# A nanobody against an HTH crp-type protein

The target chain shown here ends in a leucine, which offers a binder both a greasy side chain and backbone atoms for hydrogen bonding. It belongs to an HTH crp-type domain-containing protein from Eubacteriales, and the sequence may cover just one domain. Every structure here is computed, as is every gain, loss or tie; nothing is measured.

Target: MLNIVSMKNISLTQKIEFTSKRTTREKLLAYLATEAKKSGSSHFCIPFNRQELADYLSVERSAMSAELSKLRDDGVLKFHKNQFDLL

Starting nanobody: QVQLVESGGGLVQAGASLRLSCAASGSGLNSPGSAMGWYRQAPGKQRELVAAISNSGDSTNYADSVKGRFTISRDRAKNMVYLQMNSLKPEDTAVYYCNFHVIGGYRLLQSWGQGTQVTVSS

Computed backbone of the complex, before any changes:
């Protein structure tokens, strides 16, 4: 992947896009895994509503909600309000 | 790496029952935040969740189309996951895949079996 475009001739934004950066999905998964570990359980509550969580993760709320829905539909998690189950 | 081997598929008449088994092996099977499940794919359709069960066994999730007919269970000591399928319908015809997944920090890590065919004739 790094050899697709010369590193010398791409903008910093394009370089970040081609190399690696944390997406909304990655930030969300990292947060939820951390909260599960802190609680000692795959069932836990978070201290944020959706807007607060999006702000905390520095992501767009609509993108975060879409990722949550994808994860639920894929059977990876369940949620209701601020309660989550990692499956 | 986790390896998954499904068994128990076959051809049955509508209304019959089948029990699918998934034998899991490898490292990381008992990781916190991991889960196992069954997914299915019919010809020309996307793979869909059938049922999932958390590592502890305390939390389950079922597709609406199978609730009340299918039951997922596990034997943690034997690293086995089972899908009891009752009151089978022709629309349950699909390849059934066992899945293991865990959220490994910032990524979802998944392993899939090769699948077992279930065919339900009318």
């Amino acid at each position: 992947m790094l050899n697709i475009v010369s590193m010398k001739n791409i903008s910093l934004t394009q370089k970040i896009e081609f190399t690696s950066k944390r997406t909304t999905r990655e930030k969300l998964l990292a947060y939820l895994a951390t909260e599960a570990k802190k609680s000692g359980s795959s069932h836990f509550c978070i201290p944020f509503n959706r807007q607060e969580l999006a702000d905390y993760l520095s992501v767009e709320r609509s993108a975060m909600s879409a990722e949550l829905s994808k994860l639920r539909d894929d059977g990876v998690l369940k949620f209701h309000k601020n309660q989550f189950d990692l499956l | 790496q986790v390896q998954l081997v499904e068994s128990g598929g076959g051809l049955v008449q509508a209304g019959a029952s089948l029990r699918l088994s998934c034998a899991a092996s490898g490292s990381g099977l008992n990781s916190p935040g991991s889960a196992m499940g069954w997914y299915r794919q019919a010809p020309g359709k996307q793979r869909e969740l059938v049922a999932a069960i958390s590592n502890s066994g305390d939390s389950t999730n079922y597709a609406d189309s199978v609730k009340g007919r299918f039951t997922i269970s596990r034997d943690r000591a034997k690293n086995m996951v089972y899908l009891q399928m009752n009151s089978l319908k022709p629309e349950d015809t699909a390849v059934y895949y066992c899945n293991f997944h865990v959220i490994g920090g910032y990524r979802l890590l998944q392993s899939w079996g090769q699948g077992t065919q279930v065919t339900v004739s009318s």

Numbering is sequential along each chain, with no antibody scheme. At the start, binder A35, N61 and H101 surround that terminal leucine, target L87, while the CDR3 loop reaches the target helix carrying E26, L29 and A33. Each round mutates the working design, the best so far, and is compared with it.

## Round 1: H101Y and I103G

Problem: What happens when CDR3 takes H101→Y and I103→G?

Solution: The variant ranks lower and is dropped. H101 had touched target V76 and L87, hydrogen bonding to the latter's backbone, while I103 lay against target L29, A33 and L86. The variant cannot be placed reliably. Glycine gives up a hydrophobic side chain and tyrosine needs more room, so either could be responsible.

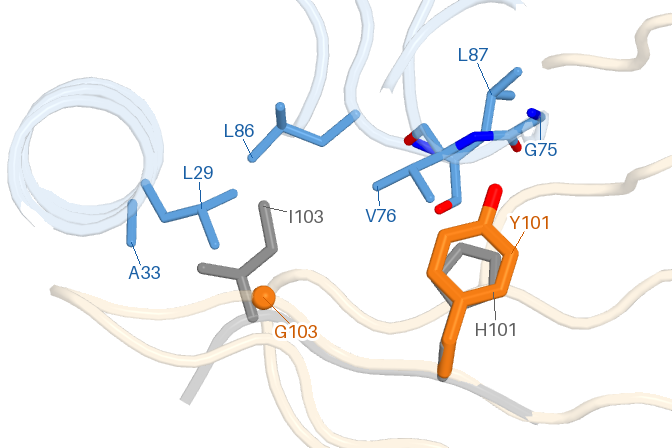
H101Y and I103G overlaid on the earlier pose near target L29, V76 and L87, with old side chains gray, new ones orange and target residues blue. Here and below, any dashes link polar atoms that lie close in one sampled model; some don't hold up in repeat predictions, and the text doesn't count them.

## Round 2: S56D and N61R

Problem: How do S56→D and N61→R fare in CDR2?

Solution: Predicted affinity rises, and both join the working design. N61 rested on target K78 and L87; the longer arginine keeps L87 and reaches target R72, hydrogen bonding to its backbone. Position 56, previously without steady contact, now grazes target S41 and S42. Binder P32 also engages the target's G40–S42 loop. Arginine's reach is a plausible explanation, though untested alone.

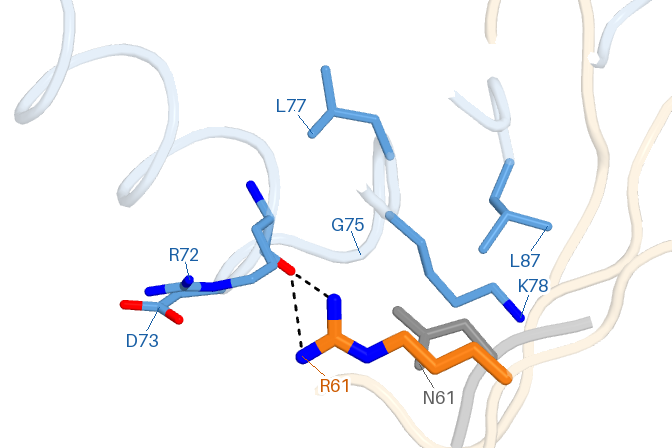
N61R beside target R72, D73, K78 and L87.

## Round 3: G33L and A35G

Problem: What comes of G33→L and A35→G in CDR1?

Solution: The modelled interaction gets much stronger, and both are kept. Where glycine only brushed the target, leucine lies against helix residues A33 and K37. Position 35 largely lets go of target L87, which binder A52 and S54 now meet. H101 loses its packing against L87, and binder G105 its backbone bond to target A30. Filling one gap while trimming elsewhere may let the nanobody settle more snugly.

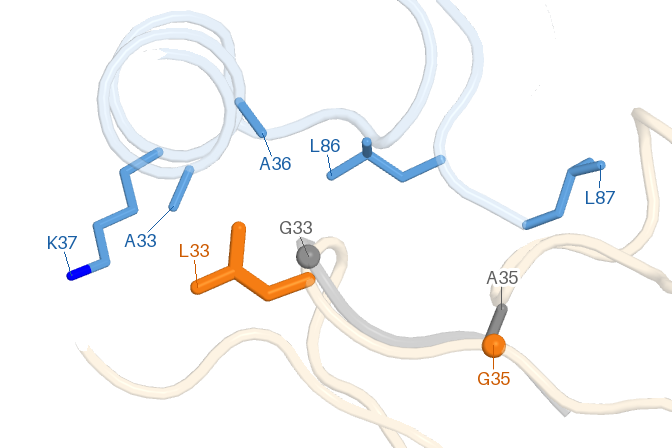
G33L and A35G with target A33, K37 and L87.

## Round 4: S54N and Q110R

Problem: What do S54→N in CDR2 and Q110→R in CDR3 do?

Solution: Predicted binding is essentially unchanged, so neither is adopted. Asparagine keeps serine's contact with target L87 and adds a hydrogen bond to target S42. Arginine bonds to the backbone of target D74, where glutamine had no steady partner. Binder S59 gains a bond to target K78, but contacts with target S41 and D85 loosen, perhaps cancelling the gains.

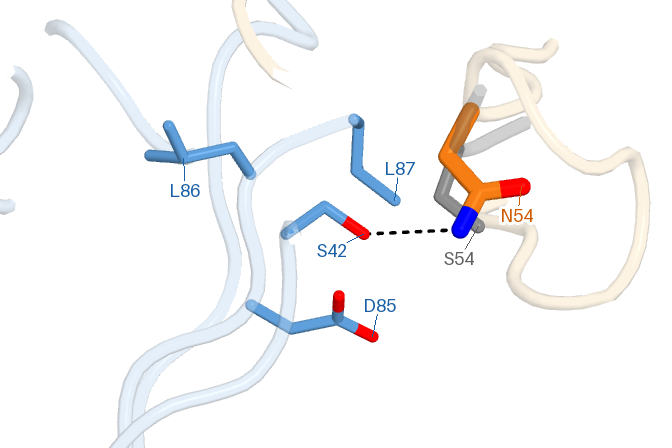
S54N near target S42 and L87.

## Round 5: G35V and Y106H

Problem: Where do G35→V in CDR1 and Y106→H in CDR3 lead?

Solution: The pair ranks far lower and is discarded. No dependable binding geometry emerges. Valine may crowd target L87, which glycine only skimmed, and histidine offers a smaller ring than the tyrosine that covered target R22, E26 and A30.

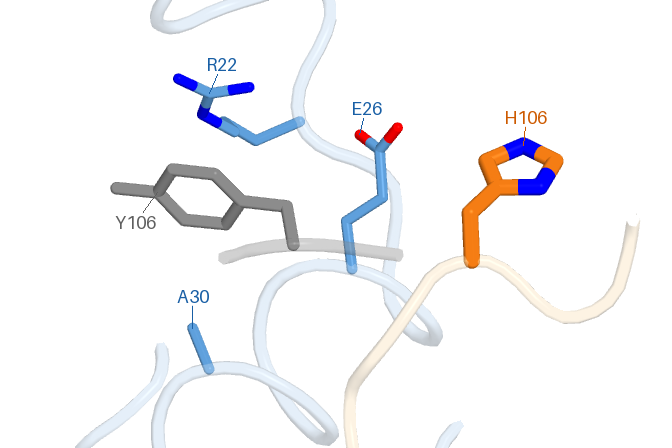
Y106H superimposed on the earlier pose by target R22, E26 and A30.

## Round 6: D56R and Y106S

Problem: How does the design respond to D56→R in CDR2 and Y106→S in CDR3?

Solution: The modelled interaction weakens, and the working design stays. Position 56 remains peripheral with either charge. Of tyrosine's target partners R22, E26 and A30, serine retains only E26. Losing the ring's broad surface is the likelier cost.

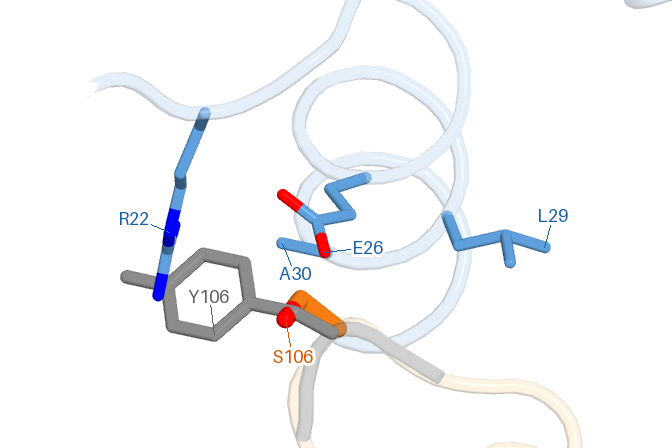
Y106S facing target R22, E26 and A30.

## Round 7: P32N and L33Y

Problem: What follows from P32→N and L33→Y in CDR1?

Solution: Predicted affinity falls, so both are left behind. Asparagine keeps proline's contacts with target G40 and S41 and adds hydrogen bonds to the target backbone at A36 and G40. Tyrosine, like leucine, meets target A33 and K37, but binder I103 loses target L86. The new bonds may not repay the cost of stripping water from polar groups.

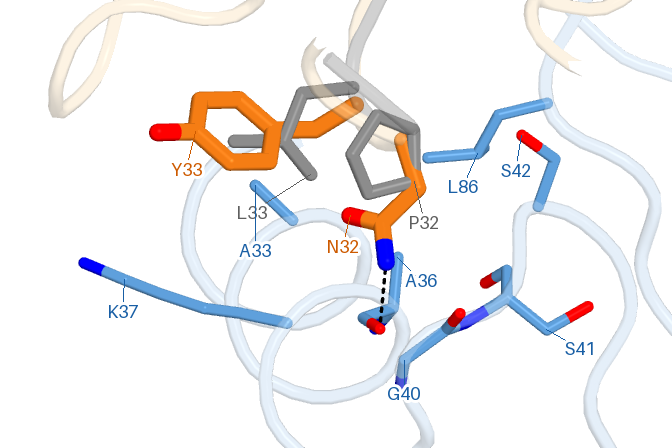
P32N and L33Y along target A33, A36, K37 and G40.

## Round 8: P32L and G35F

Problem: How does CDR1 take P32→L and G35→F?

Solution: This pair is predicted to impair binding severely and is rejected. Proline had sat against target G40 and S41, and glycine near target L87; now the complex is too uncertain to read. The phenyl ring is a suspect, being so much larger than glycine, but leucine's part is unknown.

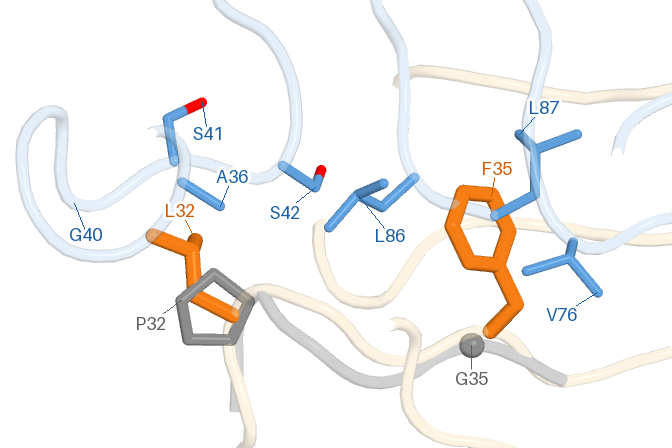
P32L and G35F laid over the earlier pose near target G40, S41 and L87.

## Round 9: G35A and Q110D

Problem: What is the effect of G35→A in CDR1 with Q110→D in CDR3?

Solution: The ranking drops sharply, and neither is kept. There is no trustworthy placement, and the old contacts explain little: glycine hardly met target L87, and Q110 had no steady partner. Alanine was accommodated in the starting design, so the altered surroundings or the new negative charge may matter.

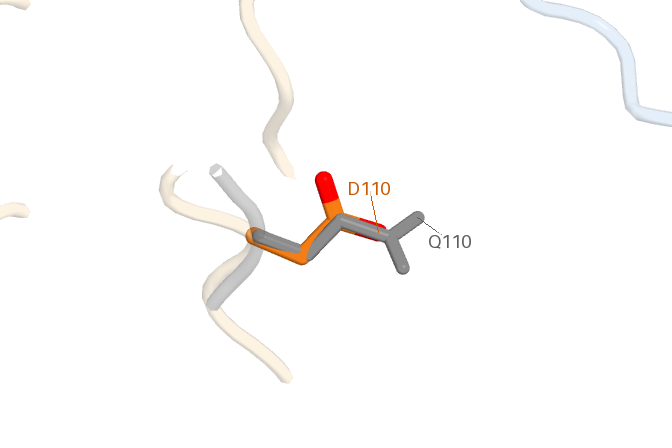
Q110D on the earlier pose, with no target residue close enough to draw.

## Round 10: G35R and H101S

Problem: What about G35→R in CDR1 alongside H101→S in CDR3?

Solution: Predicted affinity falls steeply, and the variant is set aside. Arginine goes beyond glycine's light touch, bonding to the backbone of target G75 and L87. Serine, however, loses histidine's hold on target V76 and L87. Binder L49 and A52 leave target G75, and binder R61 approaches the like-charged target K78. These disruptions apparently outweigh the new bonds.

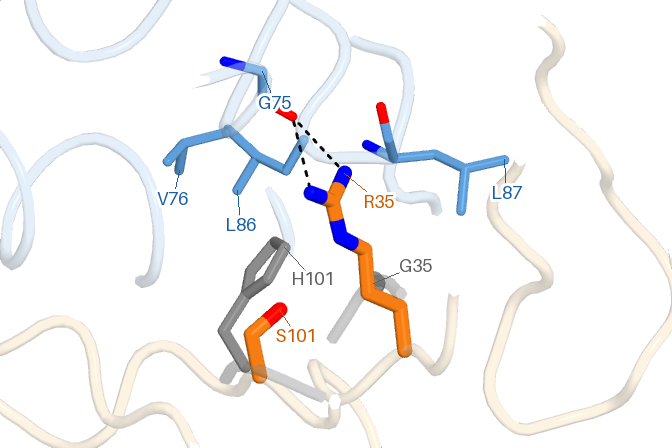
G35R and H101S around target G75, V76 and L87.

## Round 11: I53L and D56N

Problem: Do I53→L and D56→N in CDR2 make a difference?

Solution: The variant ranks lower and goes no further. Before and after, position 53 only grazes target L87, and position 56 the target loop around S42. Binder P32 slips off target S41, but otherwise the contacts offer little explanation.

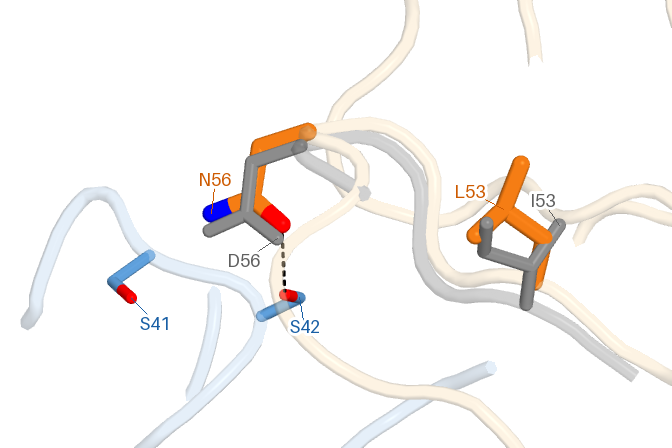
D56N and I53L, with target S41 and S42.

## Round 12: L33W and T60W

Problem: What do L33→W in CDR1 and T60→W in CDR2 bring?

Solution: The modelled interaction becomes much weaker, so neither stays. Tryptophan at 33 keeps target K37 but trades A33 for A36. Position 60 still bonds to target K78 through its backbone, which needs no particular side chain. Binder P32, R61 and Y106 lose target S41, L87 and A30 respectively, suggesting that the added bulk shifts the whole fit.

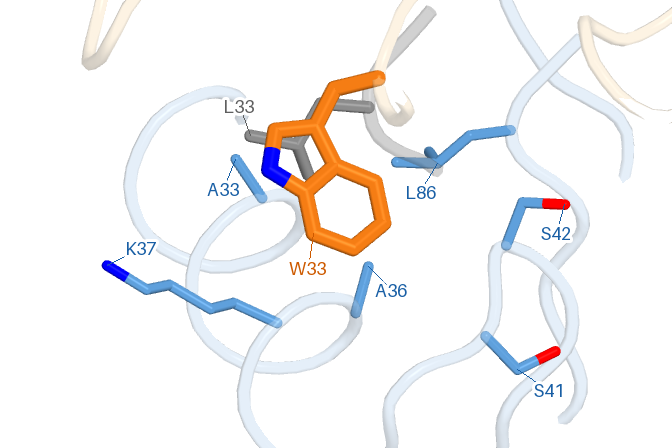
L33W near target A33, A36 and K37.

## Round 13: S59N and H101I

Problem: How do S59→N in CDR2 and H101→I in CDR3 play out?

Solution: They rank far below the working design and are dropped. Serine hydrogen bonded to target D85, which asparagine only brushes. Isoleucine touches target L87, but its side chain cannot make histidine's hydrogen bond, and it misses target V76. Binder L33 also loses target K37. The lost polar contacts may both contribute.

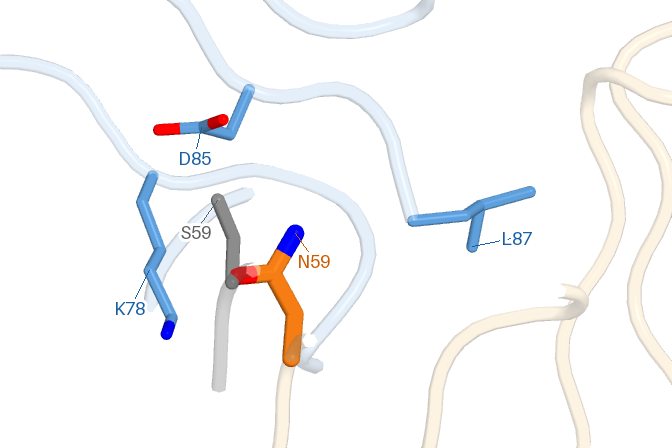
S59N beside target K78, D85 and L87.

## Round 14: L33F and S54V

Problem: What results from L33→F in CDR1 and S54→V in CDR2?

Solution: Predicted binding suffers badly, and both are discarded. Leucine had fitted against target A33 and K37, and serine against target L87; the variant's position is unresolved. A rigid ring or a branched valine could be awkward here, although both are hydrophobic.

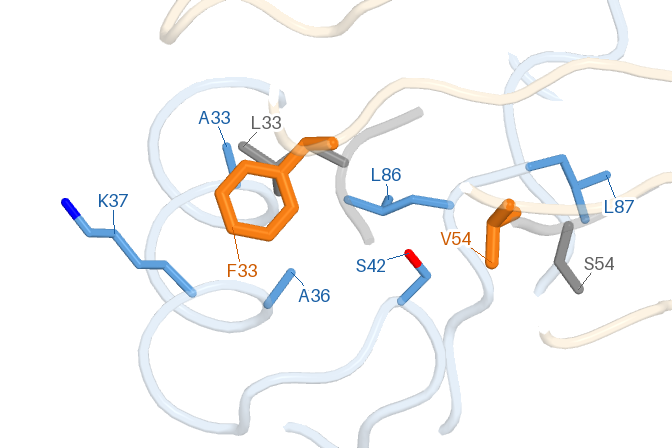
L33F and S54V with target A33, K37 and L87.

## Round 15: S59D and L108D

Problem: How do S59→D in CDR2 and L108→D in CDR3 compare with the working design?

Solution: They rank much lower and are not retained. The model finds no convincing arrangement. Aspartate at 59 could repel target D85, serine's former partner, while aspartate at 108 puts a charge where leucine covered the hydrophobic target V76.

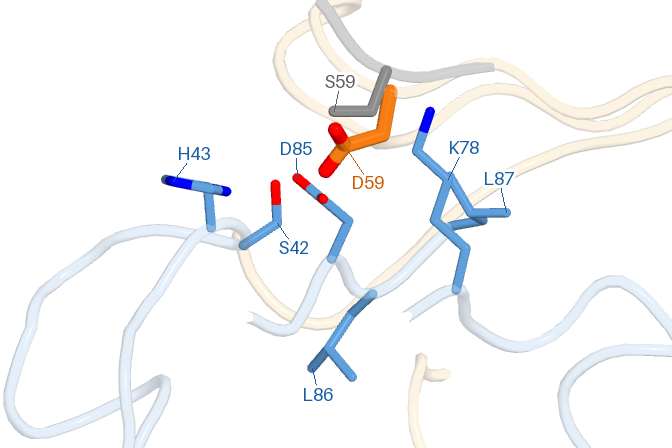
S59D overlaid on the earlier pose near target K78 and D85.

## Round 16: P32I and S54N

Problem: What happens with P32→I in CDR1 and S54→N in CDR2?

Solution: The pair is predicted to improve binding and is carried forward. Isoleucine keeps proline's target contacts, G40 and S41, and adds A36. Asparagine again bonds to target S42 while staying against L87. Binder D58 gains a hydrogen bond to target H43, and binder S59 switches from target D85 to K78. Since S54→N gave a tie when paired with Q110→R, the benefit may come from isoleucine or from the combination.

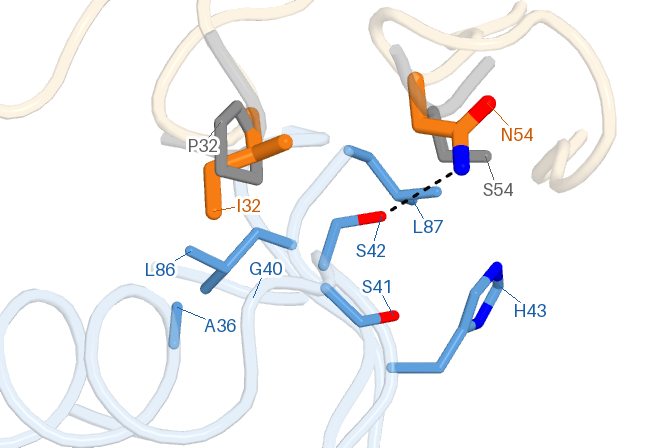
P32I and S54N along target A36, G40, S41, S42 and L87.

## Round 17: G35F and Y106L

Problem: What comes of G35→F in CDR1 with Y106→L in CDR3?

Solution: Predicted affinity drops a long way, and neither is adopted. The docking is uncertain. Phenylalanine may overfill glycine's place near target L87, while leucine lacks the flat ring that spanned target R22, E26 and A30.

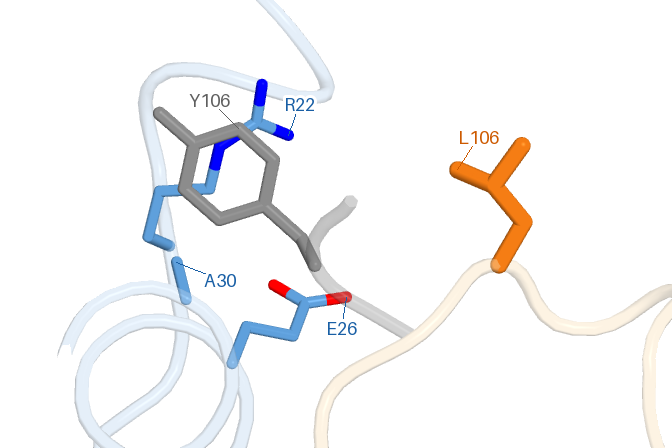
Y106L superimposed on the earlier pose by target R22, E26 and A30.

## Round 18: G35V and R107K

Problem: How do G35→V in CDR1 and R107→K in CDR3 fare?

Solution: The variant ranks far lower and is rejected. Again no reliable complex emerges. Arginine only skimmed target L29 and lysine preserves its charge, so suspicion falls on valine replacing glycine near target L87.

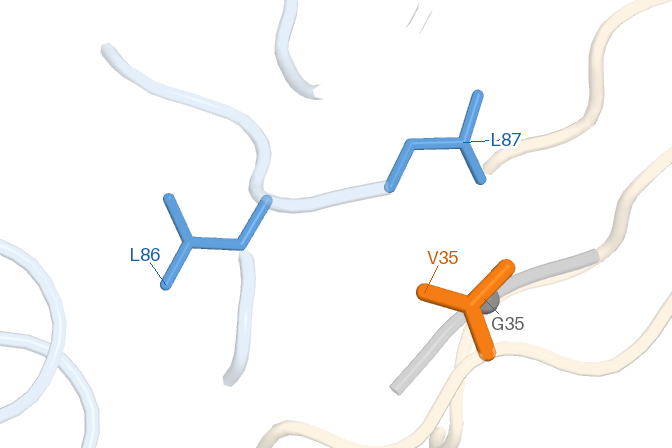
G35V near target L86 and L87.

## What this target wants from a binder

The best design comes from round 16 and carries P32→I, G33→L, A35→G, S54→N, S56→D and N61→R. It ranks far above the start, with a confidently predicted interface.

Final nanobody: QVQLVESGGGLVQAGASLRLSCAASGSGLNSILSGMGWYRQAPGKQRELVAAINNDGDSTRYADSVKGRFTISRDRAKNMVYLQMNSLKPEDTAVYYCNFHVIGGYRLLQSWGQGTQVTVSS

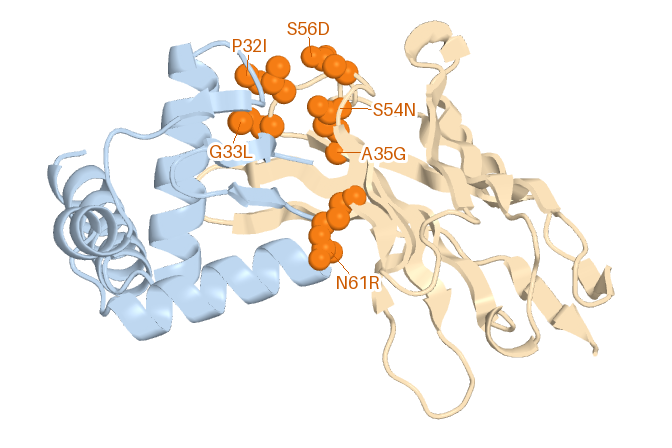
The final complex, with the target pale blue, the binder pale orange and side chains that differ from the start as orange spheres.

Mutations always came in pairs, so individual preferences are inferences. The predictions favor surrounding target L87 closely, with binder A52, N54 and R61 against it and H101 hydrogen bonding to its backbone. Glycine is preferred at binder position 35: every variant replacing it ranks far lower.

Along the target helix and adjoining loop, the predictions favor aliphatic side chains at binder positions 32, 33 and 103, and tyrosine at 106. Binder L49 and L108 cover target G75 and V76. Polar partners complete the interface: binder Y39 bonds to the backbone of target D74, N54 to target S42, D58 to target H43, and S59 and the T60 backbone to target K78. Binder R61 bonds to the backbone of target R72 and forms a salt bridge with target D73, which may offset the nearby like charge of R72.

The predictions argue against aromatic rings at binder position 33, any side chain at 35, replacing H101 or Y106, and aspartates at 59 and 108 together. They also give little reward for extra hydrogen bonds when existing packing is lost in exchange.